# Mutating a minibinder against lupin leghemoglobin-1

A histidine, the one that sits beside bound oxygen in the natural protein, is the landmark of this site on leghemoglobin-1 from Lupinus luteus. Around it, the target's helices present hydrophobic side chains mixed with charged ones. The binder is a helical minibinder of 64 residues.

Target sequence: GVLTDVQVALVKSSFEEFNANIPKNTHRFFTLVLEIAPGAKDLFSFLKGSSEVPQNNPDLQAHAGKVFKLTYEAAIQLQVNGAVASDATLKSLGSVHVSKGVVDAHFPVVKEAILKTIKEVVGDKWSEELNTAWTIAYDELAIIIKKEMKDAA

Starting binder: EDELEFTDEELDRLEKRFKSYFGDDFKKYFGDPEDFSFKKLSKENPEALQLLLILFFQFMFADQ

Structure prediction before any mutation:
Amino acid sequence: GVLTDVQVALVKSSFEEFNANIPKNTHRFFTLVLEIAPGAKDLFSFLKGSSEVPQNNPDLQAHAGKVFKLTYEAAIQLQVNGAVASDATLKSLGSVHVSKGVVDAHFPVVKEAILKTIKEVVGDKWSEELNTAWTIAYDELAIIIKKEMKDAA
Amino acid sequence: EDELEFTDEELDRLEKRFKSYFGDDFKKYFGDPEDFSFKKLSKENPEALQLLLILFFQFMFADQ
């Protein structure tokens, strides 16, 4: 399928490592987002006059955790169903296999921040196969998210 | 190219949903909701608007 059993096992293991230190890893994720997209700093009232994401902020920890959990769940859906979907309407969107190197929709800032966070979390356990697995999961999720934005607009 | 371009009317609808999602917490993250406008942001910093919309919809999906 879109993800192999080995790829899903790698995503699961690295997601467990991410969860082992939610305060550190979620803070690092948001810090990376702002490093990748520094023009976004002025949007966040808690960053005015500061370049640093607050430590020990439970709401930020929960929100960043949702990003990684949702991507992990997308990987599981790809393994089980061959597609990312939560109901019959979303299943009609289908999934897009990454073949020929062309992906119609992706969200590069959040994707890069996820990939860099996971790389730091696992350290020497990092591999190109792990990185590919998270990439596939997020790219498939991004297609569904883009559809939901257009439908909600 | 990227299909995340929205009309002013679409931005108004998305903005209402965005403010509603954060509710009383909106001010702590983004300041006074009366001073926050997706339409203004789309002209002044469209890349930041795209990032906010992406994060917002991921949060909503995770909450389901």

Nothing here comes from an assay: structures and effects on binding alike are a model's predictions. Each trial mutates the incumbent, meaning the best binder so far.

## Trial 1

Problem: Binder F30, in helix 2, rests against target F44. What happens to affinity when F30->V is introduced?

Solution: Predicted affinity falls, and the incumbent stays. Valine only grazes target F46, L47 and K48, and binder Y29 loses its hydrogen bond to target D59. The short side chain probably cannot replace the contact between two aromatic rings.

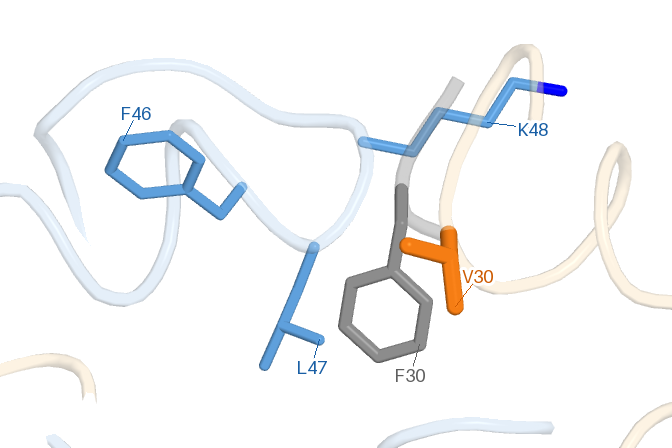
F30->V near target F46, L47 and K48, with the old binder overlaid on the new pose; the old side chain is gray, the new orange and the target's residues blue. Each close-up shows one of several predicted models, with close polar atoms joined by dashes; the description keeps to bonds found in a majority of the models.

## Trial 2

Problem: Binder L41, in helix 3, contacts target L43, while L53, in helix 4, brushes target M149. How would binding shift with L41->M and L53->V?

Solution: Binding is predicted to weaken, so neither is kept. Methionine meets target F46, and valine still only brushes M149. The binder shifts, and its residues 27 to 29 lose their backbone hydrogen bonds to target S45. That loss may be the cost, though neither mutation can be singled out.

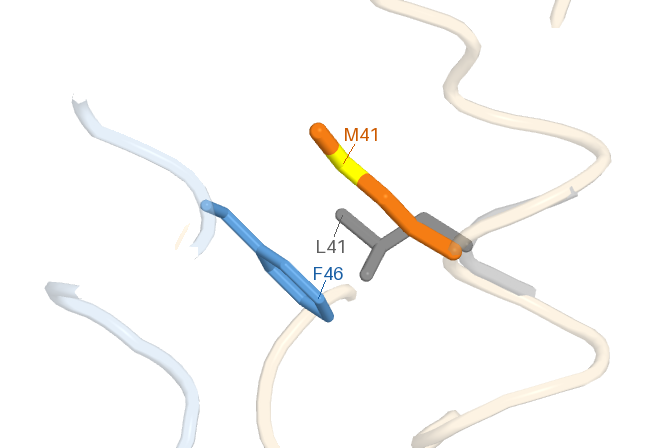
L41->M beside target F46, with the old binder overlaid on the new pose.

## Trial 3

Problem: Binder R13, in helix 1, lies against target A153 and hydrogen-bonds to its backbone. Does R13->Y sacrifice binding strength?

Solution: Yes, predicted strength drops sharply, and arginine stays. The mutant cannot be placed reliably on the target, so its contacts are unknown. A flexible, positive side chain plausibly suits A153, the end of the target chain, better than a neutral ring.

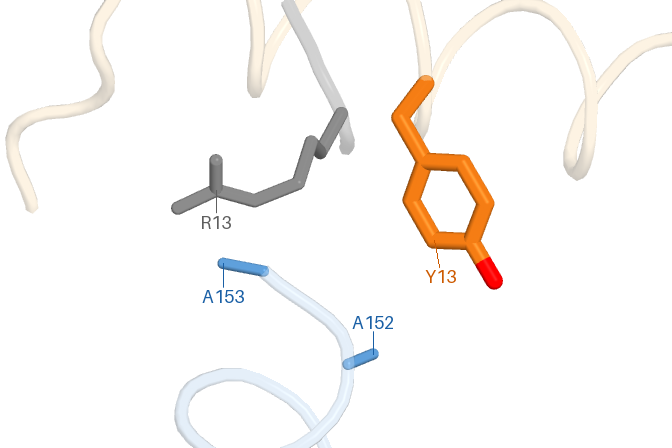
R13->Y with target A152 and A153.

## Trial 4

Problem: In binder helix 4, L53 skims target M149 and F59 contacts target H63 and V67. What happens to affinity with L53->I and F59->Y?

Solution: Predicted affinity falls steeply, and both are discarded. Isoleucine packs against target M149, and tyrosine against target H63 and K66. Binder L55 loses target V110, and binder K27 its hydrogen bond to target S45. The added hydroxyl may fit poorly near the histidine, but the mutations are not tested separately.

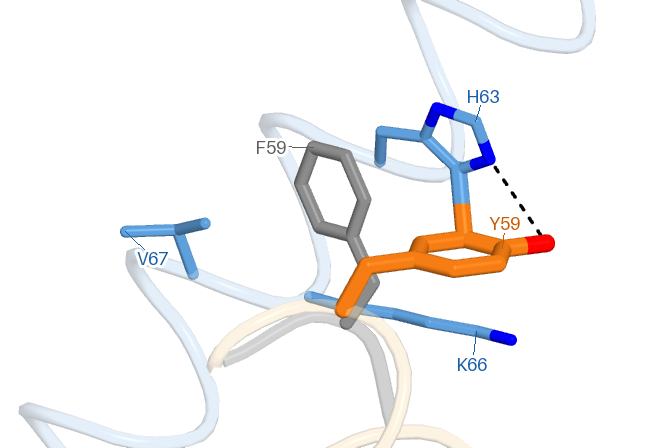
F59->Y with target H63, K66 and V67.

## Trial 5

Problem: Binder K28, in helix 2, forms a salt bridge with target D59 and a backbone hydrogen bond to target S45. How would binding shift with K28->F?

Solution: Binding is predicted to strengthen, making this the incumbent. Phenylalanine nestles against target F46, N57 and L60, and its backbone hydrogen-bonds to that of F46. Binder Y29 also gains a hydrogen bond to target H63. Covering this largely hydrophobic patch seems to be worth more than the salt bridge.

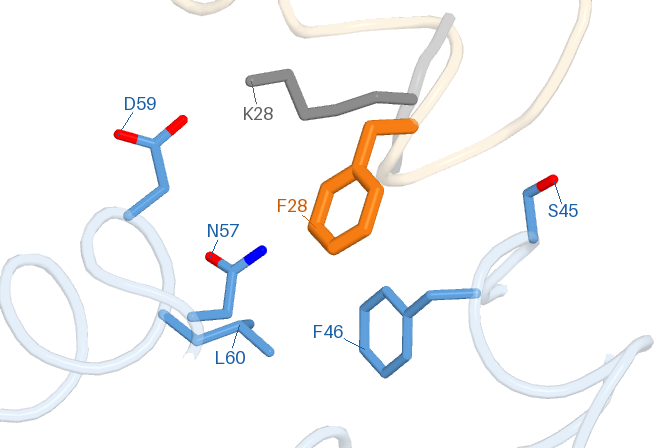
K28->F with target S45, F46, N57, D59 and L60.

## Trial 6

Problem: Binder E10, in helix 1, touches target A153, while F61, in helix 4, contacts target L70, S86, L141, I144 and I145. Does combining E10->Q and F61->L sacrifice binding strength?

Solution: No, predicted strength improves, and both join the incumbent. Glutamine still touches target A153, leucine contacts target L70, I145 and E148, and binder Q50 reaches target H106. Removing a negative charge near the target's terminal carboxylate may help, or leucine may fit more easily; the credit cannot be divided.

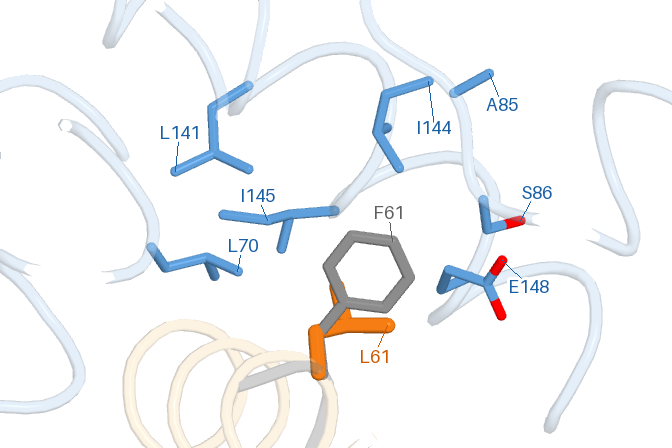
F61->L with target residues including L70, L141, I144, I145 and E148.

## Trial 7

Problem: Binder Y29, in helix 2, lies against target F46, D59, L60 and H63, hydrogen-bonding to D59 and H63. What happens to affinity with Y29->F?

Solution: Predicted affinity holds about steady, and tyrosine stays. Phenylalanine loses those hydrogen bonds but keeps the packing and a backbone hydrogen bond with target S45. The ring apparently matters more than the hydroxyl.

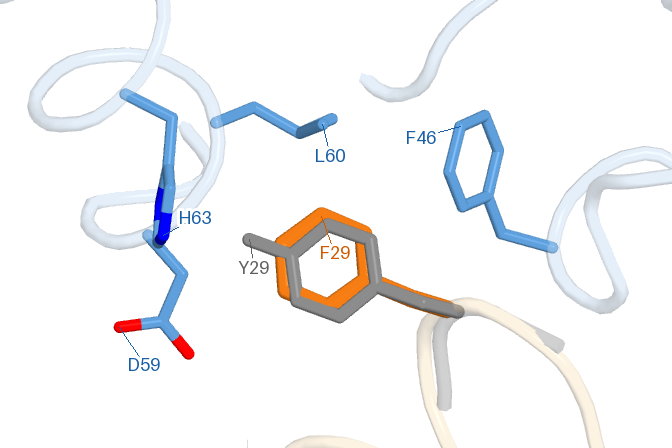
Y29->F with target F46, D59, L60 and H63.

## Trial 8

Problem: Binder Q58, in helix 4, contacts target L70, Y138 and I145 and hydrogen-bonds to Y138. How would binding shift with Q58->M?

Solution: Modelled binding strengthens, and the mutation is carried forward. Methionine gives up the hydrogen bond and settles among target V67, L70 and I145, while binder I54 gains target V110. Burying an amide means stripping away its water, so a flexible nonpolar chain probably suits this greasy pocket better.

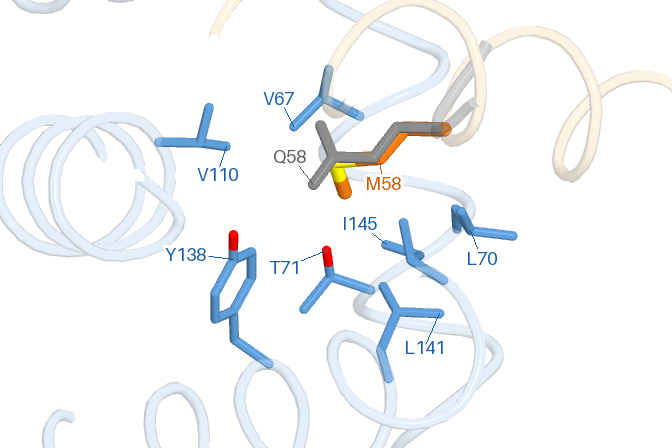
Q58->M with target residues including V67, L70, Y138 and I145.

## Trial 9

Problem: Binder Y21, in helix 1, hydrogen-bonds to target K66. Does Y21->N sacrifice binding strength?

Solution: Yes, predicted strength is sacrificed, and tyrosine remains. Asparagine makes no lasting contact with the target. Although it can form hydrogen bonds, it is probably too short to reach the lysine.

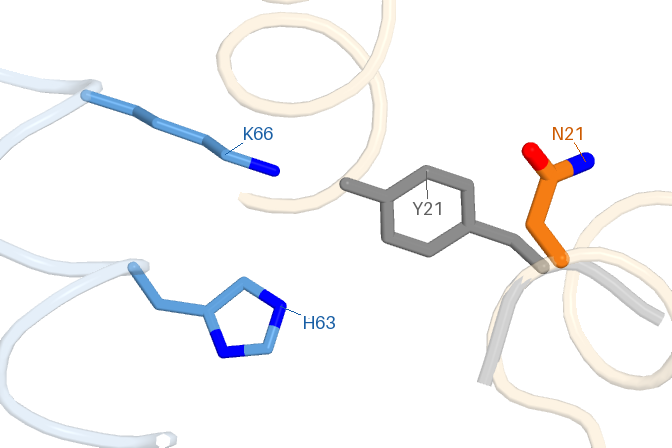
Y21->N with target H63 and K66.

## Trial 10

Problem: Binder Y29 now hydrogen-bonds to target H63 and the backbone of D59, while binder I54, in helix 4, contacts target F107, V110, I145 and M149. What happens to affinity with Y29->F and I54->V?

Solution: Computed affinity hardly moves, and the incumbent stands. Phenylalanine again keeps the ring's packing without the hydroxyl's bonds, and valine retains all of isoleucine's partners except target I145. Enough hydrophobic contact seems to survive both trims.

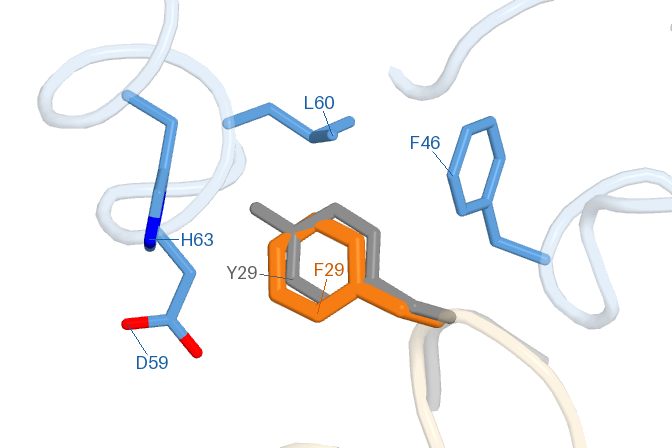
Y29->F beside target F46, D59, L60 and H63.

## Trial 11

Problem: Binder R17, in helix 1, only just reaches target A152. How would binding shift with R17->M?

Solution: No real shift is predicted, so arginine stays. Methionine does pack against target A152, but an alanine likely offers too little surface to matter.

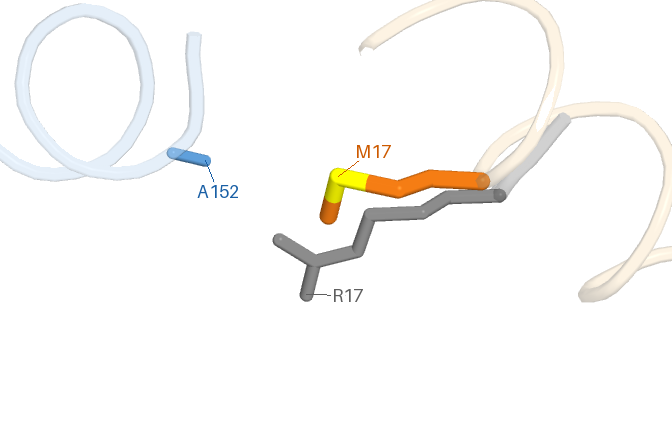
R17->M beside target A152.

## Trial 12

Problem: Binder F18, in helix 1, has no consistent partner on the target. Does F18->M sacrifice binding strength?

Solution: No, predicted strength is preserved, and the incumbent is unchanged. Methionine finds no partner either, which may explain the indifference. Binder L52 loses contact with target F44 at no evident cost.

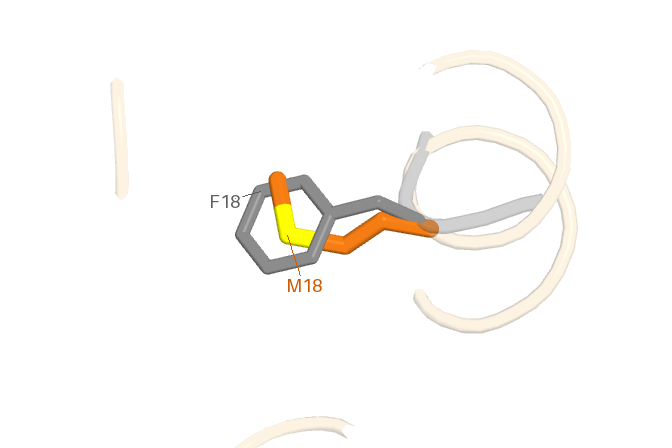
F18->M, with no target residue near enough to draw.

## Trial 13

Problem: Binder S20, also in helix 1, does not steadily engage the target. What happens to affinity with S20->D?

Solution: Predicted affinity stays about level, and serine is retained. Aspartate likewise makes no stable contact, though binder L4 loses target M149. The new charge is probably too far from the target to count.

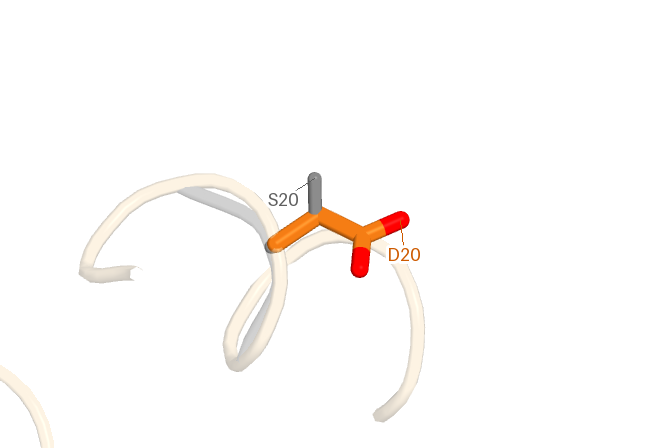
S20->D, with no target residue within drawing range.

## Trial 14

Problem: Binder F6, in the opening loop, rests on target M149 and A153, while L49, in helix 4, has no regular target contact. How would binding shift with F6->Q and L49->F?

Solution: Binding is expected to weaken, and neither is adopted. Neither new side chain holds on to the target, the binder shifts, and its L4 leaves target K146 and M149. Losing the loop's hydrophobic anchor is a plausible cause, although L49->F may contribute.

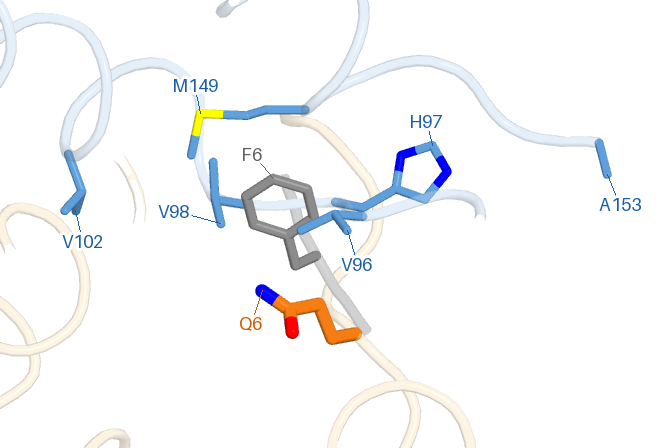
F6->Q with target V96, H97, V98, V102, M149 and A153.

## Trial 15

Problem: Binder L55, in helix 4, presses against target V110. Does L55->H sacrifice binding strength?

Solution: Yes, a great deal of predicted strength is lost, and leucine stays. Histidine merely skims target F29, V67 and V110. Binder Y21 loses its hydrogen bond to target K66, and binder F28 its contact with target L60. A polar ring likely fits this hydrophobic pocket badly enough to disturb the wider interface.

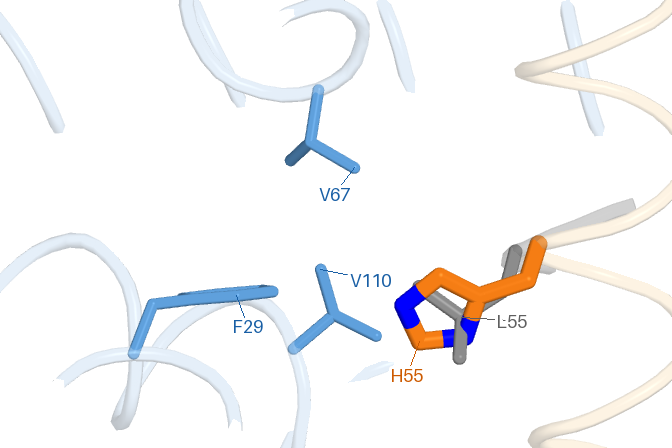
L55->H with target F29, V67 and V110.

## Trial 16

Problem: Binder L61, in helix 4, now contacts target L70 and E148. What happens to affinity with L61->N?

Solution: Predicted affinity is about the same, so leucine remains. Asparagine touches target L70 and I145 and hydrogen-bonds to target E148. That bond may offset the loss of hydrophobic character.

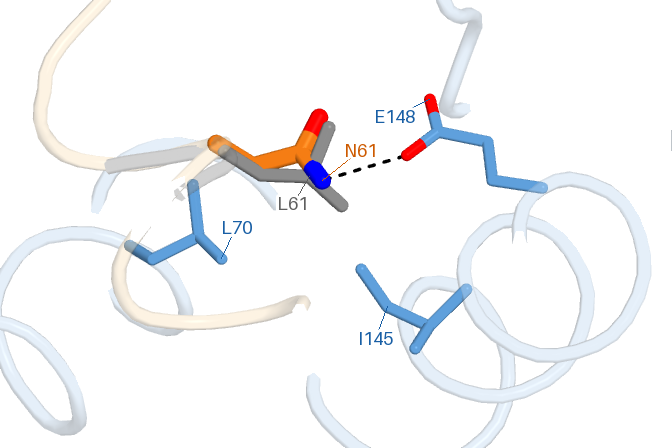
L61->N with target L70, I145 and E148.

## The final design

The best design is the incumbent from trial 8, carrying E10->Q, K28->F, Q58->M and F61->L. It is predicted to bind far better than the start, and its interface is modelled with confidence.

Final binder: EDELEFTDEQLDRLEKRFKSYFGDDFKFYFGDPEDFSFKKLSKENPEALQLLLILFFMFMLADQ

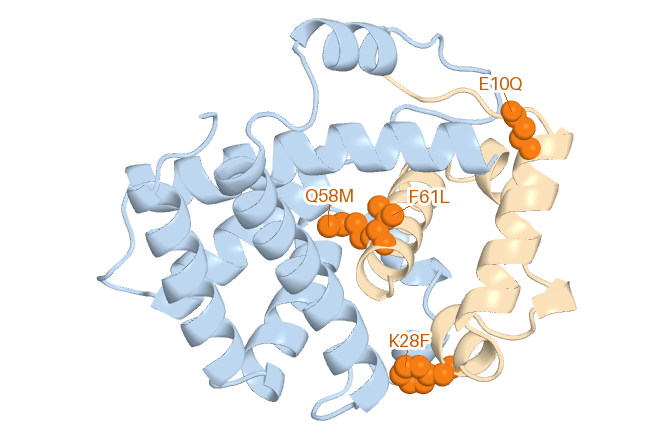
The final complex, with the target pale blue, the binder pale orange and side chains that differ from the start as orange spheres.

## What this target wants

The predictions favor a nonpolar face on binder helix 4, with leucine at 55 against target V110 and methionine at 58 among target V67, L70 and I145. Phenylalanine looks the safer choice at binder 59, although that evidence comes from a paired mutation. Binder 61 accepts leucine or asparagine.

In binder helix 2, they favor aromatic rings at 28, 29 and 30 over target F44, F46, L60 and H63, with backbone hydrogen bonds to target S45 and F46. The hydroxyl of binder Y29 appears optional. Long hydrogen-bonding side chains are preferred at binder R13, facing target A153, and binder Y21, facing target K66. Binder 17, 18 and 20 tolerate the mutations tried.

The predictions argue against a polar ring at binder 55, shorter side chains at 21 or 30, and tyrosine at 13. More tentatively, they also discourage lifting binder F6 off target M149 or pulling helix 2 away from target S45.